# Reading a nanobody's interface with a Spo0A domain

How does a protein grip a surface covered in charge? The site here, on the Spo0A C-terminal domain-containing protein of a Clostridiales bacterium, is mostly helical, with acidic side chains mingled among lysines and nonpolar groups. Water already solvates those charges well, so a binder must repay whatever it displaces. All the structures and binding effects that follow are computed, and none is measured.

The target's sequence: MNKTIVKKESTKEFIELKTEDKEKQKDIIITNIIHSMCMPANLKGYYYIRDAIKMVVNDVEYISEVTKMLYPEIAEKYKTLSSKVERAIRTAISITFDRGNIEELSKYFDAKYFESDKKPKNSEFIANIAEKVKFEIE

The starting nanobody: QVQLVESGGGLVQAGGSLRLSCAASGIKFSRYILAWYRQDPGKQRALVARIGLAGSTDYDDSVKGRFTISRDNAKNTVHLQMNSLKPEDTAVYYCNAFRPVYSTSYWGQGTQVTVSS

Backbone model:
């Protein structure tokens, strides 16, 4: 562990650690959900989806602005293009619905997605999971 | 070097008003969710008001209708208009800038607000 954290000013350091603990809680919950769906962690879209869900949990307006805000922010972090982020997310969702855990997916998505080849749109997938995460942390 | 600097605090009579301002250097507020927190002696910081990147706002129930958060991305500032102040509003107020994709927070050093009865 990094011992430099111990030397910071008490009040500011405490507040920063508490804020980080809440963000860690979101990360843990999101990771557990995605893991339970059996989304492959070797996909770039796996990491993009985790960040996207967390961003929407923090500000729901991201789901209304996927092209203008959500994808560009993720693309900047991973030093790639917004179009590649969109495509990687779509691919990860498709693989998860084809090969993943249907019982876990059914907790978040309508039965129609399991009776046909239909896949949710990126924004629908992200929004449904973000809503569940909000309920779990409230 | 990221720095957030609050101003506008001070001593005011109950029923009065104050306008807090926070100016940033080293980051562009347009990329951040902005907030004001308060800290009472011996307690943890609590959210007072929050404004999203698209301008949507959330307020603690105790300040709804009395406080207004606003942002000015062109000037790289965030403000808290505090009206109808009560002694219970006495606290140190902190500016916060949060970028969700990195889970990164920046904090100001705080400004004291004291409301006398």
């Amino acid at each position: 562990m990094n011992k430099t954290i111990v030397k910071k000013e008490s009040t500011k350091e405490f507040i920063e650690l508490k804020t980080e603990d809440k963000e860690k809680q979101k990360d843990i919950i999101i990771t557990n959900i995605i893991h339970s769906m059996c989304m492959p962690a070797n996909l770039k879209g796996y990491y993009y989806i985790r960040d996207a869900i967390k961003m929407v949990v923090n500000d729901v307006e991201y789901i209304s602005e996927v092209t203008k805000m959500l994808y560009p922010e993720i693309a900047e972090k991973y030093k790639t293009l917004s179009s590649k982020v969109e495509r990687a997310i779509r691919t990860a969702i498709s693989i998860t619905f084809d090969r993943g855990n249907i019982e876990e997916l059914s907790k978040y998505f309508d039965a129609k997605y399991f009776e046909s080849d239909k896949k949710p749109k990126n924004s629908e997938f992200i929004a449904n999971i973000a809503e569940k995460v909000k309920f779990e942390i409230e | 070097q990221v720095q957030l600097v609050e101003s506008g605090g001070g001593l005011v009579q109950a029923g009065g008003s104050l306008r807090l301002s926070c100016a940033a250097s080293g980051i562009k507020f347009s990329r951040y969710i902005l907030a004001w927190y308060r800290q009472d002696p011996g307690k943890q910081r609590a959210l007072v008001a929050r404004i999203g990147l698209a301008g949507s706002t959330d307020y603690d129930d105790s300040v709804k209708g009395r406080f207004t958060i606003s942002r000015d991305n062109a000037k790289n500032t965030v403000h808290l208009q505090m009206n109808s102040l009560k002694p219970e509003d006495t606290a140190v107020y902190y500016c916060n800038a949060f970028r969700p994709v990195y889970s990164t927070s920046y904090w100001g050093q705080g400004t004291q607000v004291t409301v006398s009865s």

Numbering runs sequentially along each chain, without an antibody scheme. Each candidate carries several replacements and is compared with the incumbent, the best design so far.

## The binding loops and the target's N58 to M69 stretch

True or false: the I33T, L53I, Y102S, S103Q candidate would outperform the starting design. False, it is predicted to underperform badly, and no reliable pose emerges. In the starting binder, I33 of CDR1 rests on target N58 and D59, while L53 of CDR2 lies against target Y62 and M69 and hydrogen-bonds through its backbone to D59. In CDR3, Y102 meets target K77, and S103 hydrogen-bonds to target E23 and K54. Smaller, more polar residues at 33 and 102 may give up useful packing.

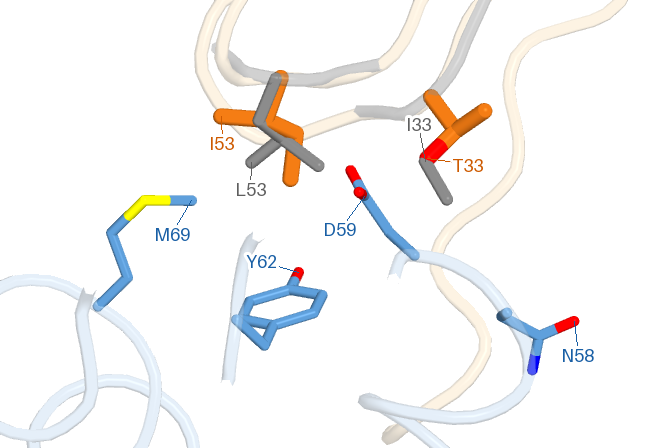
L53I and I33T laid onto the starting pose near target N58, D59, Y62 and M69, with old side chains gray, new ones orange and target residues blue. Here and below, any dashes link polar atoms that lie close in one sampled model; the description keeps to bonds found in a majority of the models.

Do G52D, L53F, S56N and F98I render the binder less effective? Yes, far less effective by prediction, with no dependable placement. Binder G52 only grazes target D59, so an aspartate there could bring like charges together. Binder S56 skims target D59 and E61, and the replacements at 53 and 98 reshape established packing, the latter against target E23 and N58.

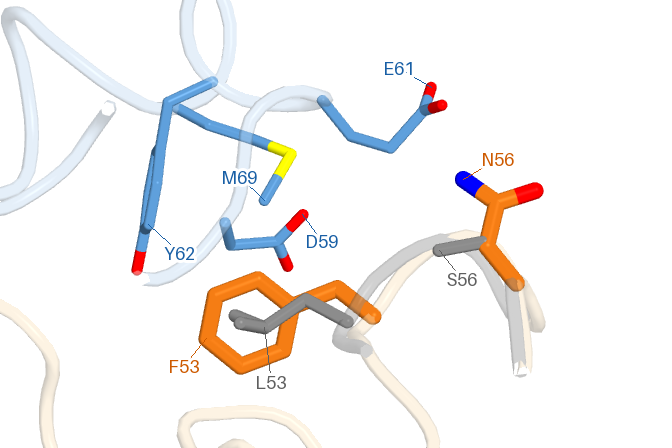
L53F and S56N laid onto the starting pose beside target D59, E61, Y62 and M69.

Do L53V, F98R, V101F and S103N disrupt association with the target? Yes, the prediction is severe disruption, and the complex is uncertain. Binder V101 sits against target M55, E73 and K77, with a backbone hydrogen bond to K77. Phenylalanine may be too bulky there, though the accompanying replacements could be responsible.

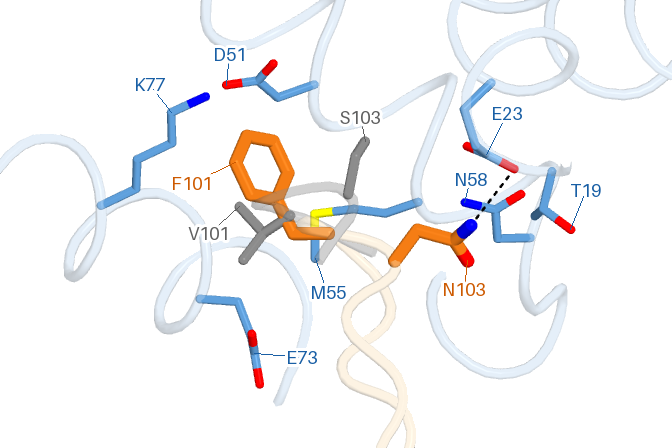
V101F and S103N with target E23, M55, E73 and K77.

True or false: R31Y, L53N, A54K and P100W would give a better binder. False, the model ranks it far lower and cannot place it convincingly. The binder gives up the charge with which R31 pairs with target E76, and its A54, against target E61, grows long and positive. Tryptophan also demands much more room than binder P100 occupies against target M55, N58 and Y62. The starting design remains the incumbent.

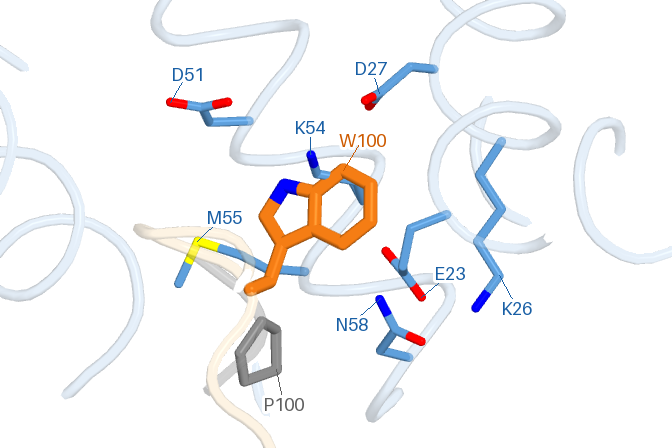
P100W laid onto the starting pose near target K54, M55 and N58.

## CDR3 and the helices it touches

Do Y32V, F98Y, P100V and Y102F render the binder less effective? No, it is predicted to be more effective. The new hydroxyl of binder Y98 hydrogen-bonds to target E23, while the ring leaves N58 and binder S103 lets go of E23. Binder V100 keeps target M55 and N58 and exchanges Y62 for K54. Binder F102 adds target E76 to its contact with K77, plausibly because a ring can lie along the carbon stems of charged side chains.

Binder position 32 makes no lasting contact before or after, and the unchanged L53 gains packing on target D59 and E61. The credit belongs to the set, which is carried forward as the incumbent.

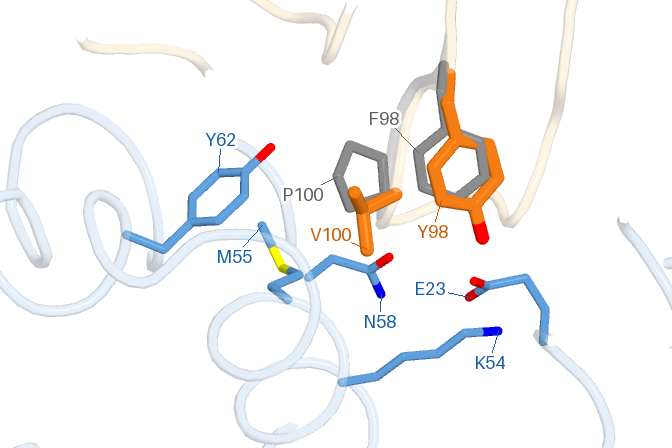
P100V and F98Y with target E23, K54, M55, N58 and Y62.

Do L53G, A54G, Y98F and F102R disrupt association? Yes, severely in the prediction, leaving no trustworthy pose. The glycines remove the binder side chains that touch target D59, E61, Y62 and M69, and may loosen CDR2. Binder F98 cannot supply the hydrogen bond to target E23, and R102 brings a positive charge near target K77.

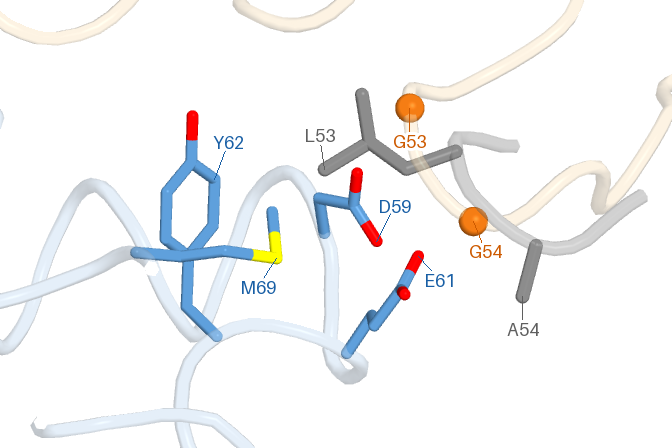
L53G and A54G with target D59, E61, Y62 and M69.

## The binder's arginines

True or false: the R31I, R50K, R99T, S105L candidate would beat the incumbent. False, it is expected to fall far short, and its position on the target is unresolved. Binder R31 forms a salt bridge with target E76, and R99 does so with both E73 and E76. Neither isoleucine nor threonine can replace that charge. The framing contacts also change, since binder R50 hydrogen-bonds to the backbone of target N58 and S105 brushes T19.

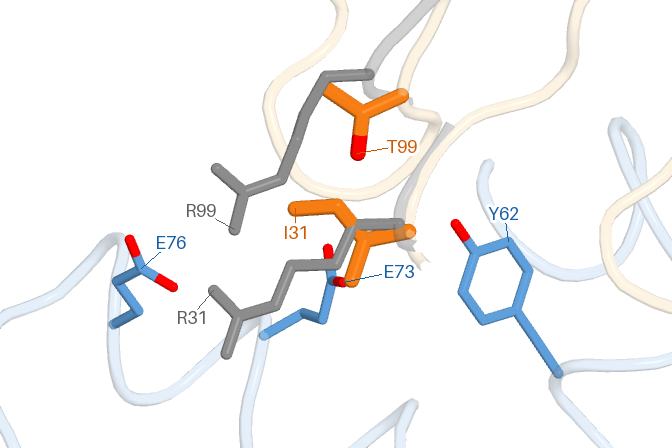
R31I and R99T laid onto the incumbent's pose near target Y62, E73 and E76.

Do R50L, Y98R, R99Y and V100N render the binder less effective? Yes, much less in the model, which finds no credible arrangement. Leucine cannot make binder R50's side-chain hydrogen bond, and asparagine puts a polar group where V100 meets target M55. An arginine remains in CDR3, but position 98 faces target E23 and probably cannot serve E73 and E76.

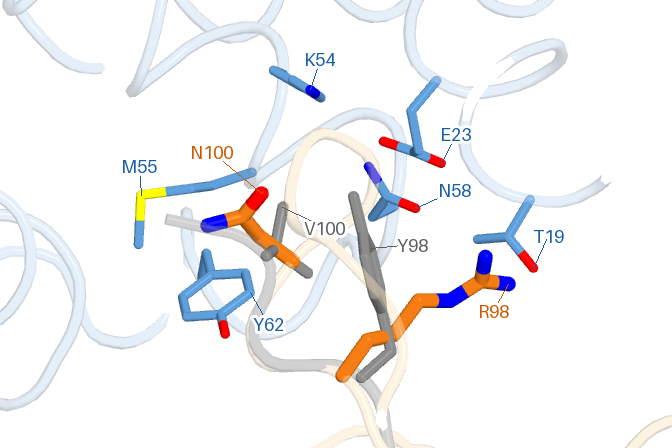
V100N and Y98R laid onto the incumbent's pose near target E23, K54, M55 and N58.

## The nonpolar side chains of CDR2 and CDR3

Do L53G, V100P, F102R and T104V disrupt association? Yes, a large loss is predicted, with no firm pose. Proline at binder position 100 was tolerated in the starting design, and T104 has no persistent target contact. Suspicion therefore falls on L53G and F102R, which remove packing on target Y62 and M69 and put like charge near K77.

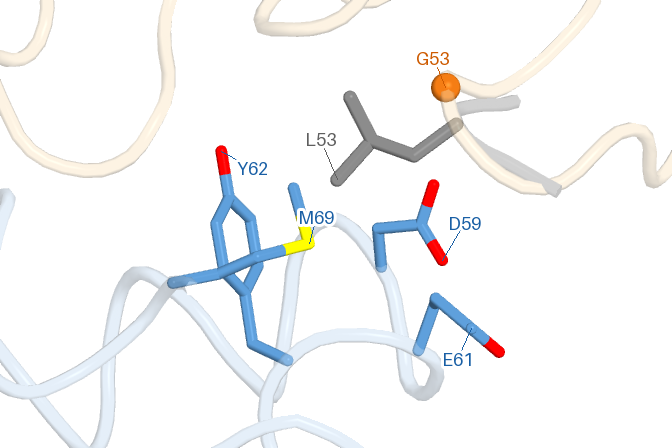
L53G laid onto the incumbent's pose beside target D59, E61, Y62 and M69.

True or false: G52D, L53I, R99Y and T104N would improve on the incumbent. False, the candidate is predicted to be far worse and cannot be placed reliably. The binder gains an acid near target D59 and loses R99's bridges to E73 and E76. With those liabilities present, we cannot tell whether isoleucine's earlier branching matters at 53.

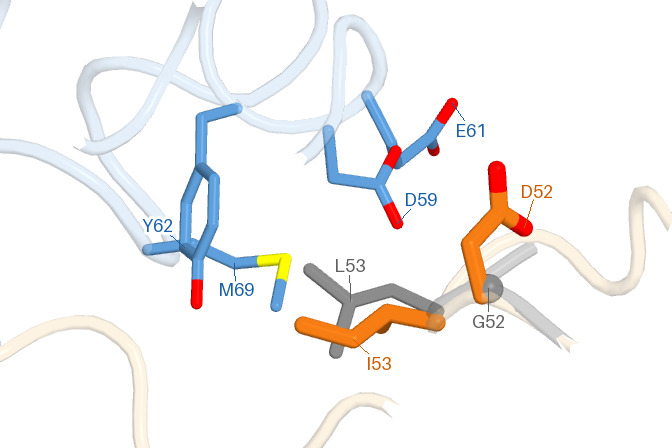
L53I and G52D laid onto the incumbent's pose beside target D59, E61, Y62 and M69.

Do G52Y, L53I, V101S and F102I render the binder less effective? Yes, far less according to the computation, and the pose is doubtful. Serine would offer little to target M55 and I74, the nonpolar neighbours of binder V101. The binder also loses its ring against target E76 and K77, while tyrosine may crowd CDR2 near target D59.

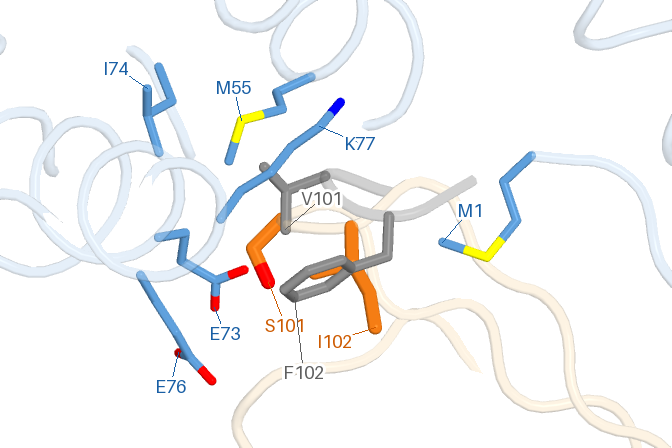
V101S and F102I laid onto the incumbent's pose near target M55, I74, E76 and K77.

Do Y98F, R99P, V100I and F102I disrupt association? Yes, heavy disruption is expected, with no well-defined complex. Apart from R99P these replacements look mild, although Y98F drops the hydrogen bond to target E23. Proline erases the binder's bridges from 99 to target E73 and E76 and constrains the backbone, making it the likeliest culprit. The incumbent stands.

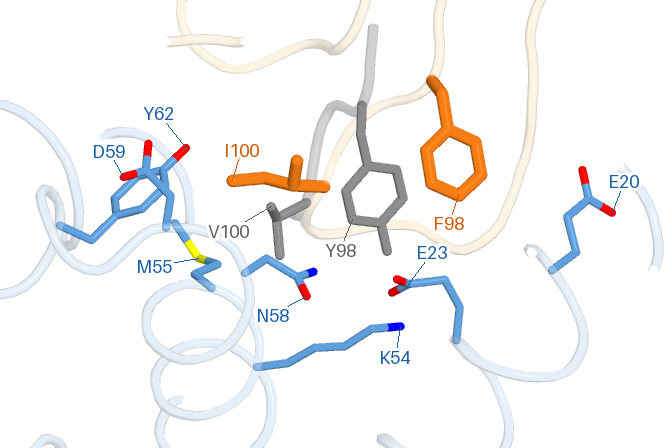
V100I and Y98F with target E23, K54, M55, N58 and Y62.

## Polar contacts around the loops

True or false: the K28D, D58E, S103D, S105N candidate would outperform the incumbent. True, it is predicted to outperform it. Binder D103 turns serine's hydrogen bond with target K54 into a salt bridge, although it lies close to the like charges of target E23 and D27. Binder R31 gains a bridge to target E73.

Binder positions 28 and 58 make no steady contact in either form, and 105 loses its faint touch on target T19. The new bridges may outweigh the repulsion, but no replacement is tested alone. The whole set passes into the new incumbent.

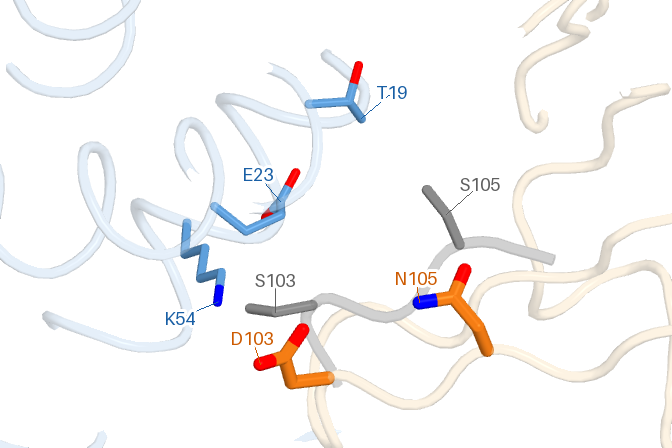
S103D and S105N with target T19, E23 and K54.

Do R31N, A54Y, Y98H and V101N render the binder less effective? Yes, it is predicted to be much less effective, without a convincing pose. Asparagine cannot keep binder R31's salt bridges, and it is a polar substitute for V101, which now contacts target D51, M55, E73, I74 and K77. Histidine may fall short of target E23, and tyrosine may crowd target E61.

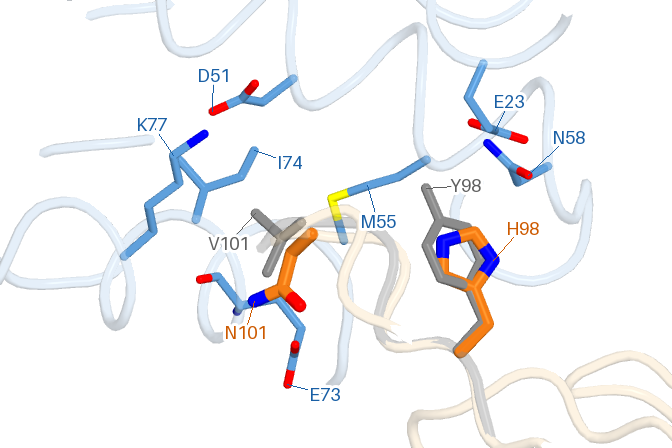
V101N and Y98H laid onto the incumbent's pose near target E23, M55, I74 and K77.

Do G52Q, Y98K, R99S and F102L disrupt association? Yes, the modelled loss is large and the placement uncertain. Lysine at binder position 98 might pair with target E23, but CDR3 loses both its rings here, along with R99's bridges to target E73 and E76. Glutamine also adds bulk near target D59.

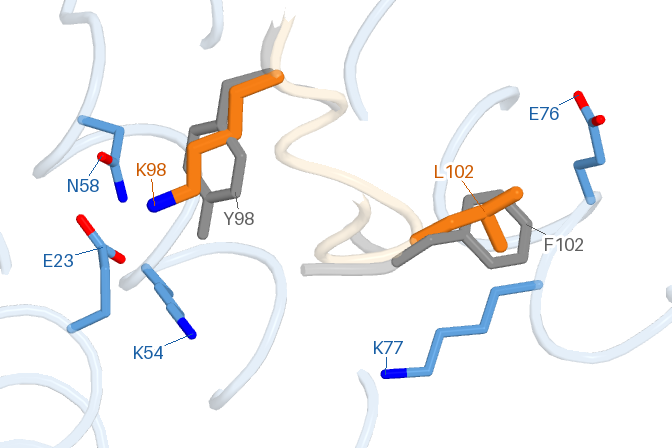
F102L and Y98K laid onto the incumbent's pose near target E23, E76 and K77.

True or false: G52N, L53V, A54R and F102R would outperform the incumbent. False, the candidate is predicted to underperform by a wide margin, although its contacts can be read. Binder N52 hydrogen-bonds to target D59, S56 does so to E61, and R54 forms a salt bridge with target E65 while touching E61 and M69. Binder V53 keeps its backbone bond and target Y62 and M69, but loses packing on D59 and E61. Binder R102 loses target E76 and stays against K77.

The contacts do not fully explain so large a drop. Lost packing and like charge may outweigh the new polar bonds, which have to compete with water.

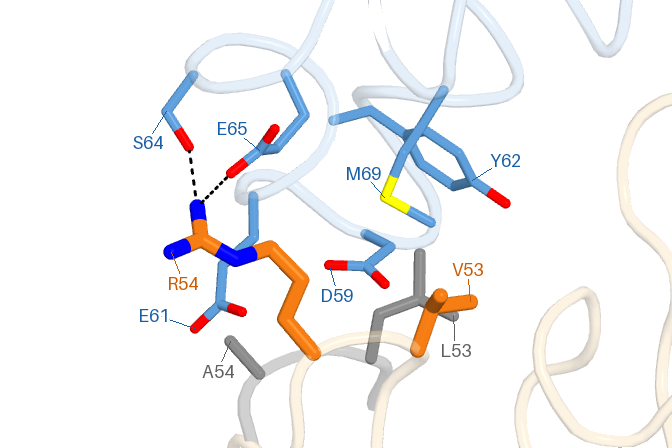
L53V and A54R with target D59, E61, Y62, E65 and M69.

## What this surface asks of a binder

The best design carries K28D, Y32V, D58E, F98Y, P100V, Y102F, S103D and S105N. It is predicted to bind far better than the start, with a confidently modelled interface.

Its sequence: QVQLVESGGGLVQAGGSLRLSCAASGIDFSRVILAWYRQDPGKQRALVARIGLAGSTEYDDSVKGRFTISRDNAKNTVHLQMNSLKPEDTAVYYCNAYRVVFDTNYWGQGTQVTVSS

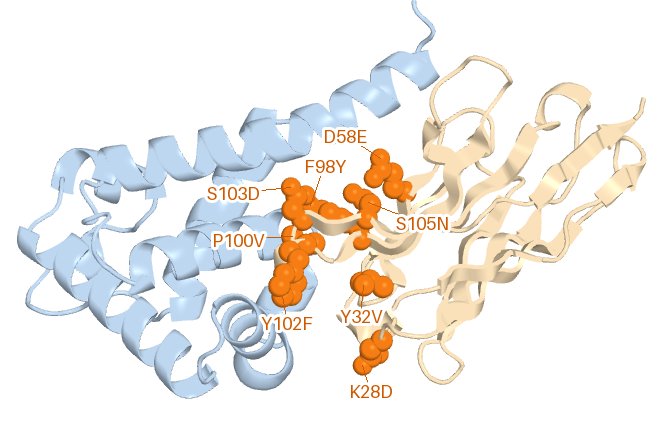
The final complex, with the target pale blue, the binder pale orange and side chains that differ from the start as orange spheres.

The predictions favor binder arginines at 31 and 99, facing target E73 and E76, and compact valines at 100 and 101 against target M55. They favor tyrosine at 98 for target E23, phenylalanine at 102 along target E76 and K77, and aspartate at 103 for target K54, despite the nearby acids. Binder I33 covers target N58 and D59, while L53 and a small A54 cover the stretch from target D59 to M69.

Every candidate that replaces binder R31, G52, L53, R99 or V101 fares far worse, though always with other replacements present, so these lessons remain inferences. The predictions argue against removing the arginines, putting bulk or polarity at 100 and 101, placing positive charge at 102, and trading close packing for extra polar contacts.